The target was a 4-oxalocrotonate tautomerase domain-containing protein from Actinomycetes.

Target sequence: MPHVTVHLCEDLLDDDSSRAIIHHLTEAVAGVAGGWARPLVVVELFGVPRAHWGLGGTPAVEHVANVTLAVRDRAFDDSVIPDAAARFIAAITDGMLAALGEGIRKNLNVLTLGVPSGRSGVGGEVATWDSTTPSPVP

Starting nanobody, numbered sequentially along the chain: QVQLVESGGGLVQAGGSLRLSCAASGFTSHSLVMAWFRRAPGKEREFVAAIRLSDDKLFYTDSVKGRFTISRDHAKNTVSLQMNSLRPEDTAVYYCATVDSLKEYFYWGQGTRVTVSA

Predicted complex (target, then binder):
């Protein structure tokens, strides 16, 4: 399941911005992965005090947000989603800008993680899939 | 094993209605979504509508919102797609699919053809 984690400056997080971020990031991920994913996108928001952002050993007062997307690694297979990493990064960036404004662009980082088969679980059961096999039905 | 059988396709004039049905068996506690996809001739398969199995929340692609309604019969393990105000661009083979949290994302039916004439 697509899982999006956002760490952003806490002074930017309120009822309105949280709803906007959740909405726009859900749409960003679903727009790349496909509409089937929309009901399954998880977005978690964490406010970080500006003094708690370190860069090179000192607080990074201009930094705005880090966004991490975790998906099954087969999402990055071109036969599944062409150019997925670039498209996820672009769509997530645009979603954050729609929620928080164009001014955050240079202070926004996006990371995409592919989770290998056998490295995630649900209710204590290990999730496995065959990333090299074609879809089982047309 | 999940098995899916679609039915209800046919020929209909623009502005008309059809109701598709998907009979499902072999759902597990890890089945997350029942969805409808469609494939027009020469096109890629595209998402149409979904129902999330945990809470029956409904999701639609923009081009069908207000015209199509997905619904579920819990007793019969069936999912239906009521298609109203049909347009020629809705012409496609419609597929029922499930999404699973532990295995392959998609299990697919064989499809049912819908033709919408002008």
């Amino acid at each position: 399941m697509p899982h999006v984690t956002v760490h952003l400056c806490e002074d930017l997080l309120d009822d309105d911005s949280s709803r906007a971020i959740i909405h726009h990031l859900t749409e960003a991920v679903a727009g790349v992965a496909g509409g089937w994913a929309r009901p399954l996108v998880v977005v978690e928001l964490f406010g970080v005090p500006r003094a708690h952002w370190g860069l090179g050993g000192t607080p990074a007062v201009e930094h705005v947000a880090n966004v991490t997307l975790a998906v099954r690694d087969r999402a990055f297979d071109d036969s599944v989603i062409p150019d997925a990493a670039a498209r996820f990064i672009a769509a997530i960036t645009d979603g954050m800008l729609a929620a928080l404004g164009e001014g955050i662009r240079k202070n926004l980082n996006v990371l995409t993680l592919g989770v290998p088969s056998g490295r995630s679980g649900v209710g204590g059961e290990v999730a496995t899939w065959d990333s090299t096999t074609p879809s089982p039905v047309p | 094993q999940v098995q899916l059988v679609e039915s209800g396709g046919g020929l209909v004039q623009a502005g008309g209605s059809l109701r598709l049905s998907c009979a499902a068996s072999g759902f597990t506690s890890h089945s997350l979504v029942m969805a409808w996809f469609r494939r027009a001739p020469g096109k890629e398969r595209e998402f149409v509508a979904a129902i999330r199995l945990s809470d029956d929340k409904l999701f639609y692609t923009d081009s069908v919102k207000g015209r199509f309604t997905i619904s579920r019969d819990h007793a019969k393990n069936t999912v239906s797609l009521q298609m109203n105000s049909l347009r020629p661009e809705d012409t496609a083979v419609y597929y029922c699919a499930t999404v699973d949290s532990l295995k392959e994302y998609f299990y697919w039916g064989q499809g049912t053809r819908v033709t919408v004439s002008a």

Every structure and binding outcome here was predicted, and none was measured.

## Trial 1: His30Phe + Ser101Ala

In the binder's CDR1, His30 grazed target Glu125, while Ser101 in CDR3 made a backbone hydrogen bond to target Arg72. The changes left predicted affinity about the same, so the starting design stayed.

Both new side chains packed against target Val122, and Phe30 also against Glu125. Losses elsewhere may have offset this: binder Glu104 gave up a hydrogen bond and Tyr105 some packing.

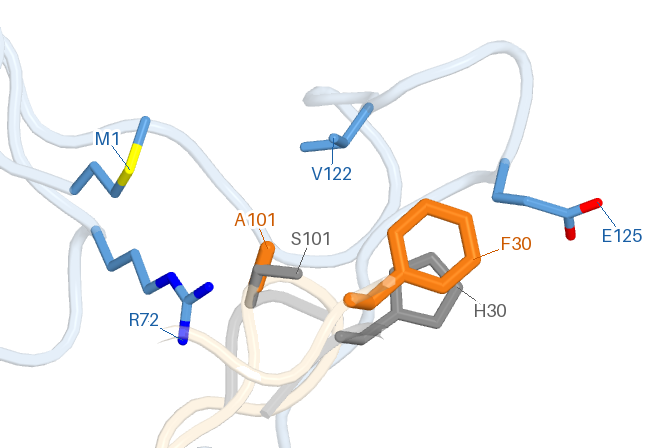
His30Phe + Ser101Ala, with old side chains gray, new ones orange, and target residues including Arg72, Val122 and Glu125 blue. Here and below, any dashes link polar atoms that lie close in one sampled model; the text counts only contacts that most of the models share.

## Trial 2: Asp100Ile + Tyr105Phe

In CDR3, Asp100 lightly touched target Arg72. Binder Tyr105 hydrogen-bonded to that arginine and lay against target Trp36, Arg72 and Arg74. The computed verdict was a large loss.

No reliable pose emerged, so contacts could not explain the result.

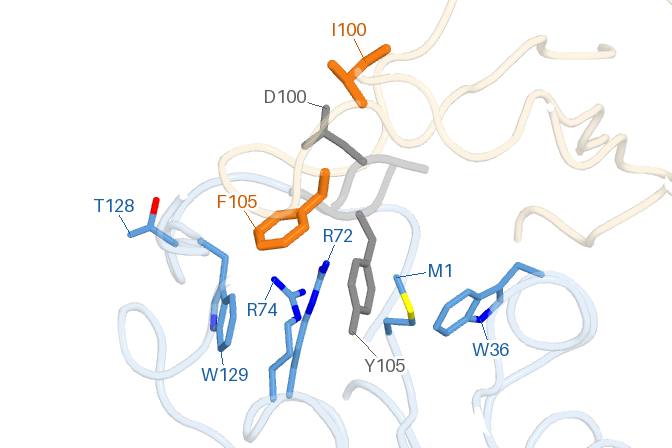
Asp100Ile + Tyr105Phe, with target Trp36, Arg72 and Arg74.

## Trial 3: Val99Tyr + Tyr105Gly

CDR3's Val99 rested on target Leu40, and binder Tyr105 still contacted target Trp36, Arg72 and Arg74. This pair was likely a large improvement and became the best design so far.

Tyr99 kept the Leu40 contact and hydrogen-bonded to the backbone of target Met1, while Gly105 hardly reached Arg72. Binder Glu104 lost its salt bridge to Arg74 but gained hydrogen bonds to Met1 and Arg72. Tyrosine's reach and glycine's flexibility may together have let the loop settle differently.

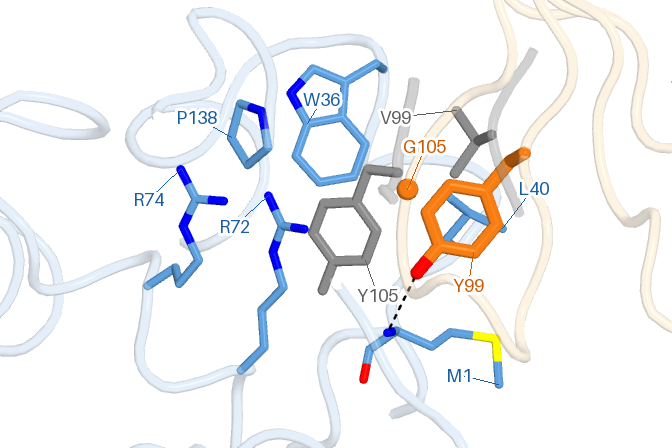
Val99Tyr + Tyr105Gly, with target Met1, Trp36, Leu40 and Arg72.

## Trial 4: Tyr99Asn + Leu102Ile

Binder Tyr99 spanned target Met1 and Leu40. Leu102, also in CDR3, packed against target Val122, Glu125 and Ala127 and shared a backbone hydrogen bond with Thr128. The variant was predicted to bind far less tightly than the best design so far.

Ile102 kept those contacts, but Asn99 lost the Met1 bond and scarcely met Leu40. Asparagine was probably too short to replace the ring, though isoleucine may have contributed.

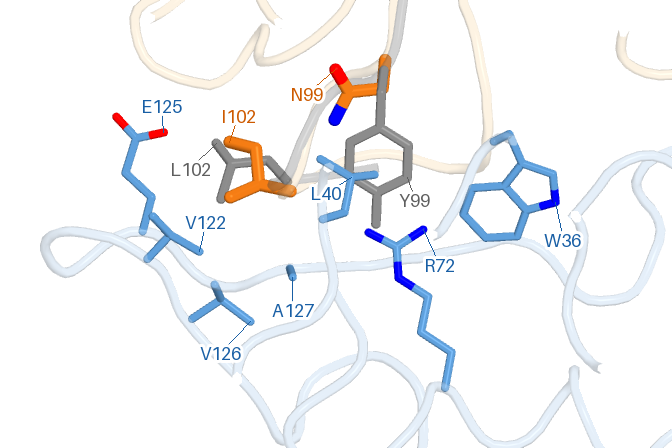
Tyr99Asn + Leu102Ile, with target Leu40, Val122, Glu125 and Ala127.

## Trial 5: Ser101Met + Leu102Ile

Binder Ser101 brushed target Val122 and Ala127, on the patch that binder Leu102 occupied. With these changes, the modelled interaction was badly undermined.

Met101 gained packing against target Met1 and Val122, while Ile102 lost Val122 and Ala127. Methionine may have crowded its neighbor. Both isoleucine variants fared badly, so branching near the backbone may also be unsuitable at 102, but it was never tested alone.

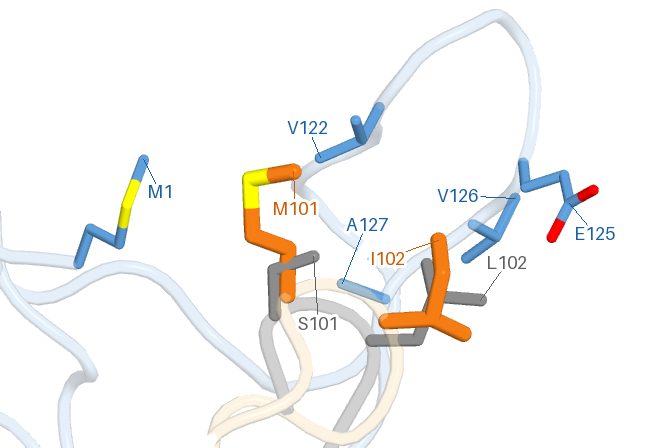
Ser101Met + Leu102Ile, with target Met1, Val122, Glu125 and Ala127.

## Trial 6: Ser101Asp + Glu104Asp

Binder Ser101 made only glancing contacts. Glu104 in CDR3 hydrogen-bonded to target Met1 and Arg72 and lay against Arg72 and Trp129. Predicted binding went up, and both changes were carried forward.

Each aspartate formed a salt bridge with Arg72. Asp104 also touched target Pro136 and made a backbone hydrogen bond to Arg74. Binder Tyr99 moved its hydrogen bond from Met1 to Arg72 and gained contact with target Trp36. Pairing the positive arginine with two carboxylates plausibly drove the gain.

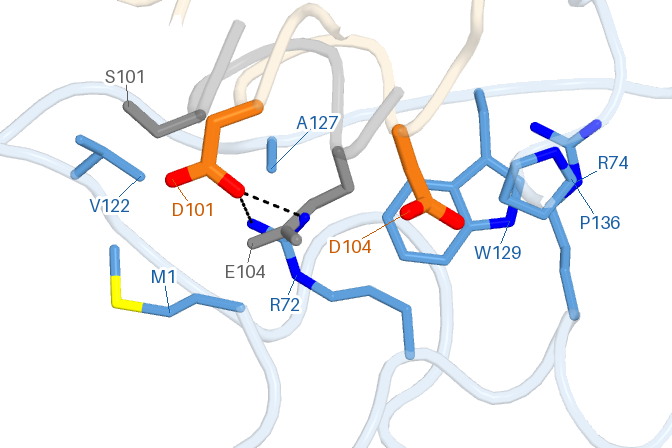
Ser101Asp + Glu104Asp, with target Arg72, Arg74, Trp129 and Pro136.

## Trial 7: Lys57Ala + Phe106Met

Lys57 in CDR2 had no lasting target contact. Phe106 in CDR3 packed against target Trp36 and Pro136, with a backbone hydrogen bond to Ser135. The changes increased predicted affinity, giving a new best design so far.

Ala57 made no steady contact either. Met106 kept the packing, and its backbone bond shifted to target Pro134. A flexible side chain may fit this proline-rich stretch better, although an effect of removing lysine's charge could not be excluded.

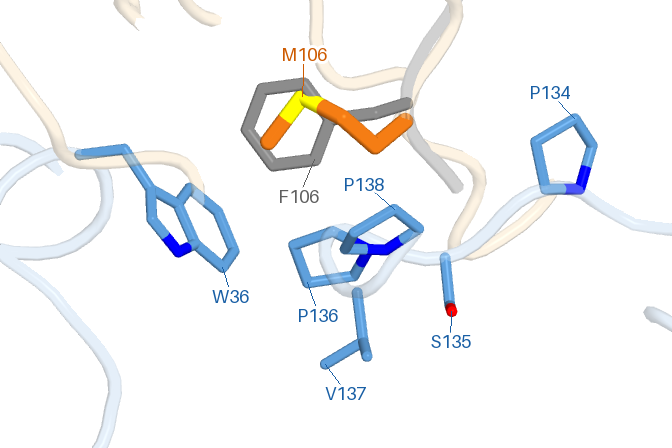
Phe106Met, with target Trp36, Pro134, Ser135 and Pro136.

## Trial 8: His30Phe + Phe59Ile

Binder His30 now touched target Val122 and hydrogen-bonded to Glu125. Phe59 in CDR2 lay against target Arg38 and Pro39. The predicted verdict was a heavy loss.

Both replacements still packed against those partners, but Phe30 could not make the hydrogen bond. His30Phe had seemed tolerated in trial 1, before that bond existed. Losing the bond, the flat ring at 59, or both could account for the drop.

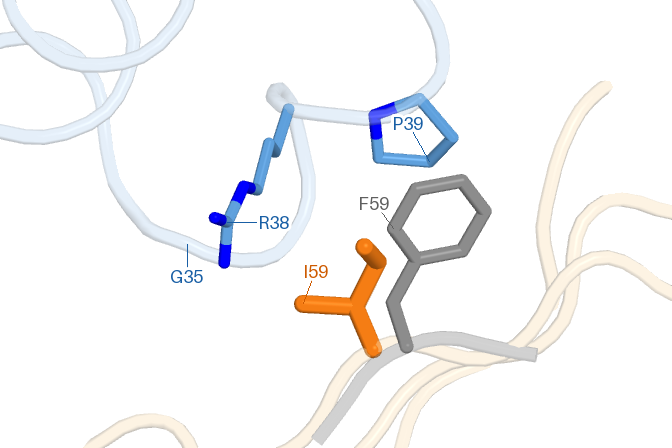
Phe59Ile, with target Gly35, Arg38 and Pro39.

## Trial 9: Tyr99Lys + Met106Leu

Binder Tyr99 contacted target Trp36, Leu40 and Arg72, while binder Met106 engaged Trp36 and the target's Pro134 and Pro136. This pair was likely a major setback.

Lys99 put a positive charge beside Arg72, and binder Asp101 lost its salt bridge. Leu106 only skimmed the target. Despite new contacts elsewhere, charge repulsion probably unsettled the loop.

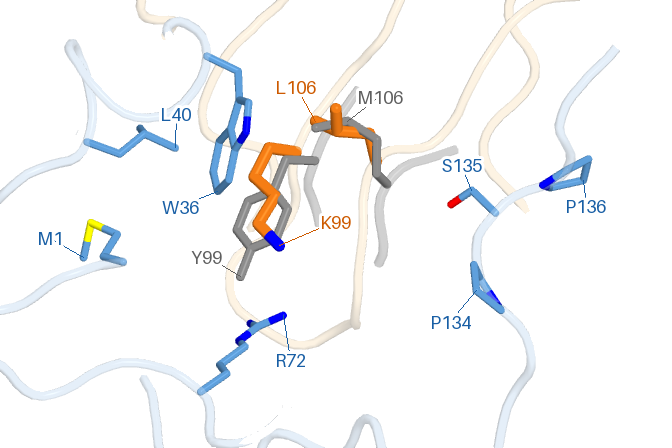
Tyr99Lys + Met106Leu, with target Trp36, Leu40, Arg72 and Pro136.

## Trial 10: Asp104Met + Met106Ala

By now, binder Asp104 formed salt bridges with both target Arg72 and Arg74. Binder Met106 still sat against target Trp36 and Pro136. The variant was expected to bind much less tightly than the best design so far.

Met104 preserved the packing but neither salt bridge. Ala106 lost Trp36 and the backbone bond to target Pro134. Lost charge pairing and reduced hydrophobic contact probably both mattered.

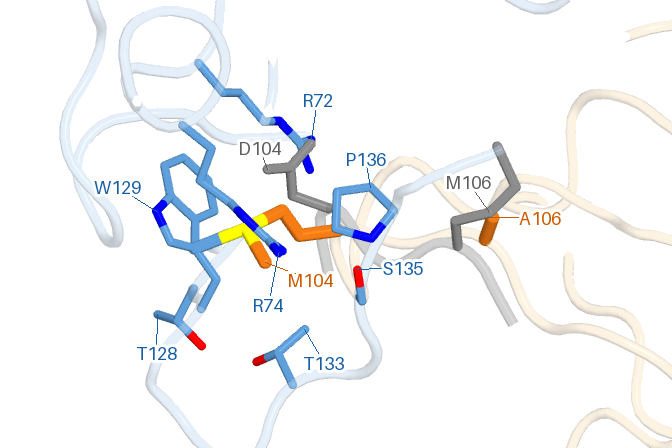
Asp104Met + Met106Ala, with target Arg72, Arg74, Trp129 and Pro136.

## Trial 11: Asp104Glu + Gly105Tyr

These changes restored two starting residues. Binder Asp104 bridged both target arginines, and Gly105 made faint contact with target Thr133 and Pro134. The modelled interaction was undermined.

Glu104 kept a salt bridge only to Arg72. Tyr105 packed against Thr133 and Pro134, but binder Met106 and Tyr107 lost their hold on Pro134, suggesting that the ring displaced them. Retaining the negative charge may explain why the loss was milder than in trial 10.

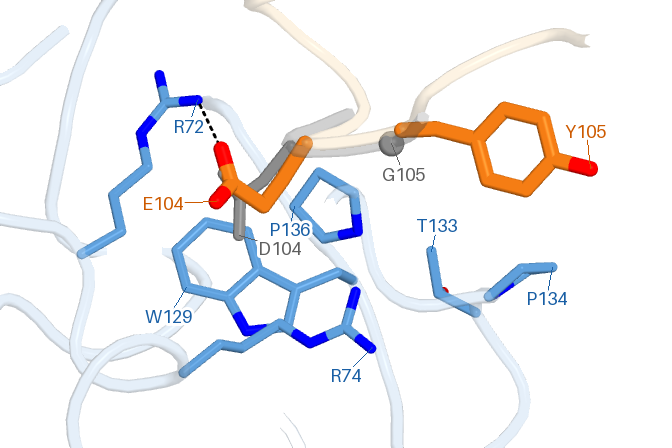
Asp104Glu + Gly105Tyr, with target Arg72, Arg74, Thr133 and Pro134.

## Trial 12: Tyr99Val + Asp104Tyr

Binder Tyr99 and Asp104 both held target Arg72, by a hydrogen bond and a salt bridge respectively. Predicted binding went down sharply.

Val99 just reached target Leu40, Tyr104 merely grazed target Thr128 and Thr133, and binder Asp101 lost its salt bridge too. Removing two of Arg72's partners apparently dismantled the network around it.

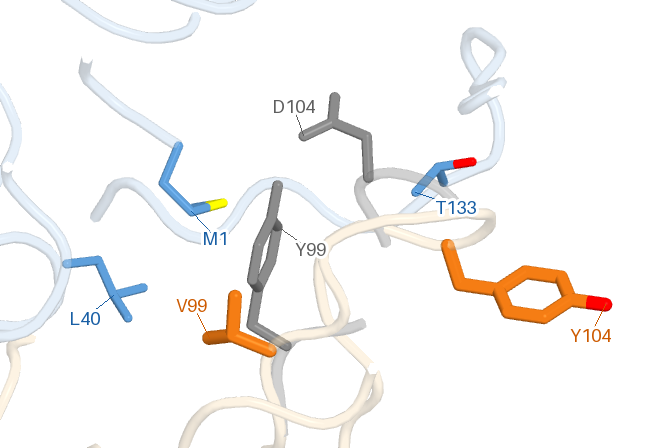
Tyr99Val + Asp104Tyr, with the old binder overlaid on the new pose and target Met1, Leu40 and Thr133 shown.

## Trial 13: Asp104Leu + Met106Leu

Binder Asp104 paired with target Arg72 and Arg74, and binder Met106 rested on target Trp36 and Pro136. The changes greatly decreased predicted affinity.

This time Leu106 kept methionine's contacts. Leu104 packed against the target but made no salt bridges, and binder Tyr99 lost its Arg72 bond. That pointed to the missing carboxylate, although neither change was isolated.

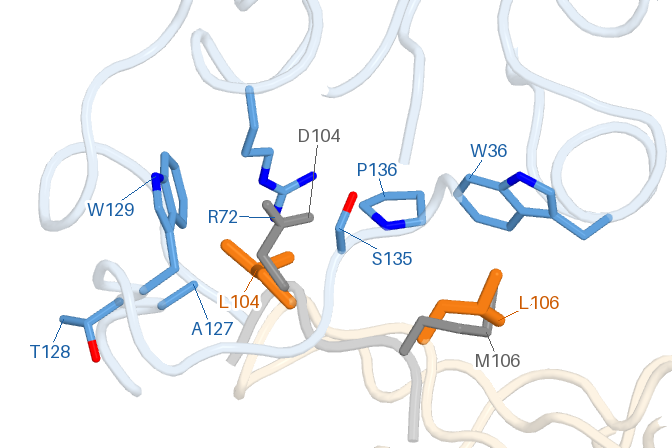
Asp104Leu + Met106Leu, with target Trp36, Arg72, Trp129 and Pro136.

## Trial 14: Ser31Ile + Asp101Ala

Ser31 in CDR1 had no consistent target contact. Binder Asp101 hydrogen-bonded to target Met1 and held Arg72 through a salt bridge and a backbone bond. The computed verdict was a loss.

Ile31 found no steady partner, Ala101 kept only the backbone bond to Arg72, and binder His30 lost its bond to target Glu125. Alanine had seemed an acceptable substitute for serine in trial 1, but here it removed a charge, the likely cost.

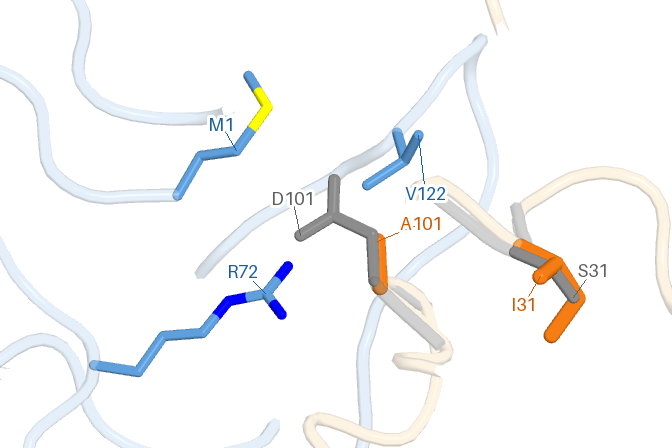
Ser31Ile + Asp101Ala, with target Met1, Arg72 and Val122.

## Trial 15: Asp104Gly + Gly105Asn

Binder Asp104 engaged target Arg72, Arg74 and Trp129, while Gly105 sat loosely by target Thr133 and Pro134. This pair was likely a severe setback.

Gly104 retained only its backbone bond to Arg74, and binder Met106 and Tyr107 lost their Pro134 contacts. Asn105 added a hydrogen bond to Arg74, apparently too little to replace the salt bridges and packing.

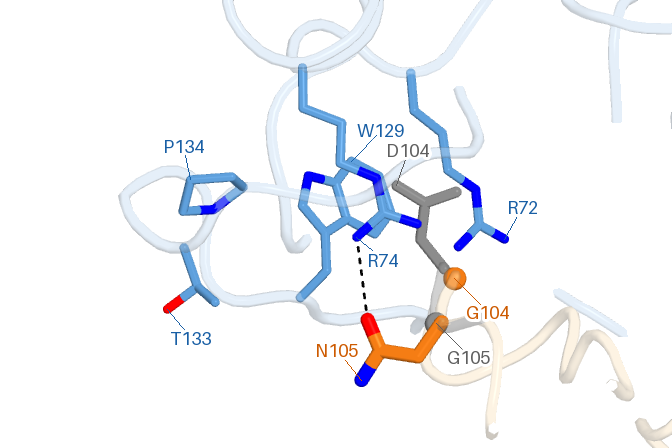
Asp104Gly + Gly105Asn, with target Arg72, Arg74, Trp129 and Pro134.

## The overall best design

The design from trial 7 finished best, with far better predicted binding than the start. It carried Lys57Ala + Val99Tyr + Ser101Asp + Glu104Asp + Tyr105Gly + Phe106Met.

Final sequence: QVQLVESGGGLVQAGGSLRLSCAASGFTSHSLVMAWFRRAPGKEREFVAAIRLSDDALFYTDSVKGRFTISRDHAKNTVSLQMNSLRPEDTAVYYCATYDDLKDGMYWGQGTRVTVSA

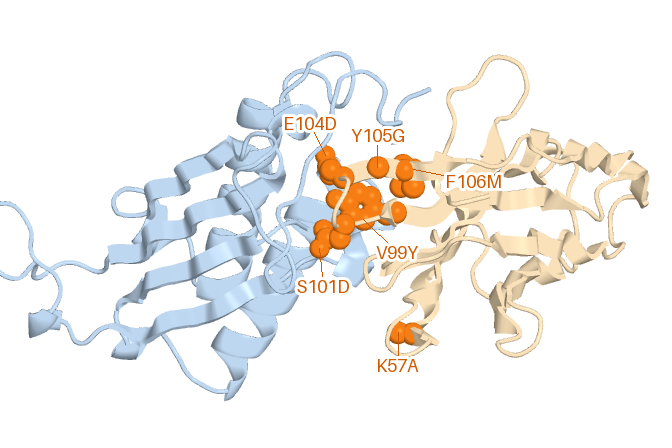
The final complex, with the target pale blue, the binder pale orange, and side chains that differ from the start as orange spheres.

Because changes came in pairs, preferences at single positions remain inferences. Above all, the predictions favored a CDR3 organized around target Arg72 and Arg74: short acidic side chains at binder 101 and 104, plus a tyrosine at 99 that could hydrogen-bond to Arg72 while packing against target Trp36 and Leu40. Around these, they favored leucine at 102, glycine at 105 and methionine at 106, with the backbones of 102 and 106 bonded to target Thr128 and Pro134.

Outside CDR3, the favored design kept His30 bonded to target Glu125, Phe59 and Arg52 against target Pro39, and framework Phe37 and Phe47 against target Trp36. Those last three binder residues were never varied.

The predictions argued against losing either acid, shrinking residue 99 or making it positive, and restoring bulk at 105. Variants with isoleucine at 59 or 102 also fared poorly. Hydrophobic packing at 104 never made up for lost charge pairing with the target's arginines.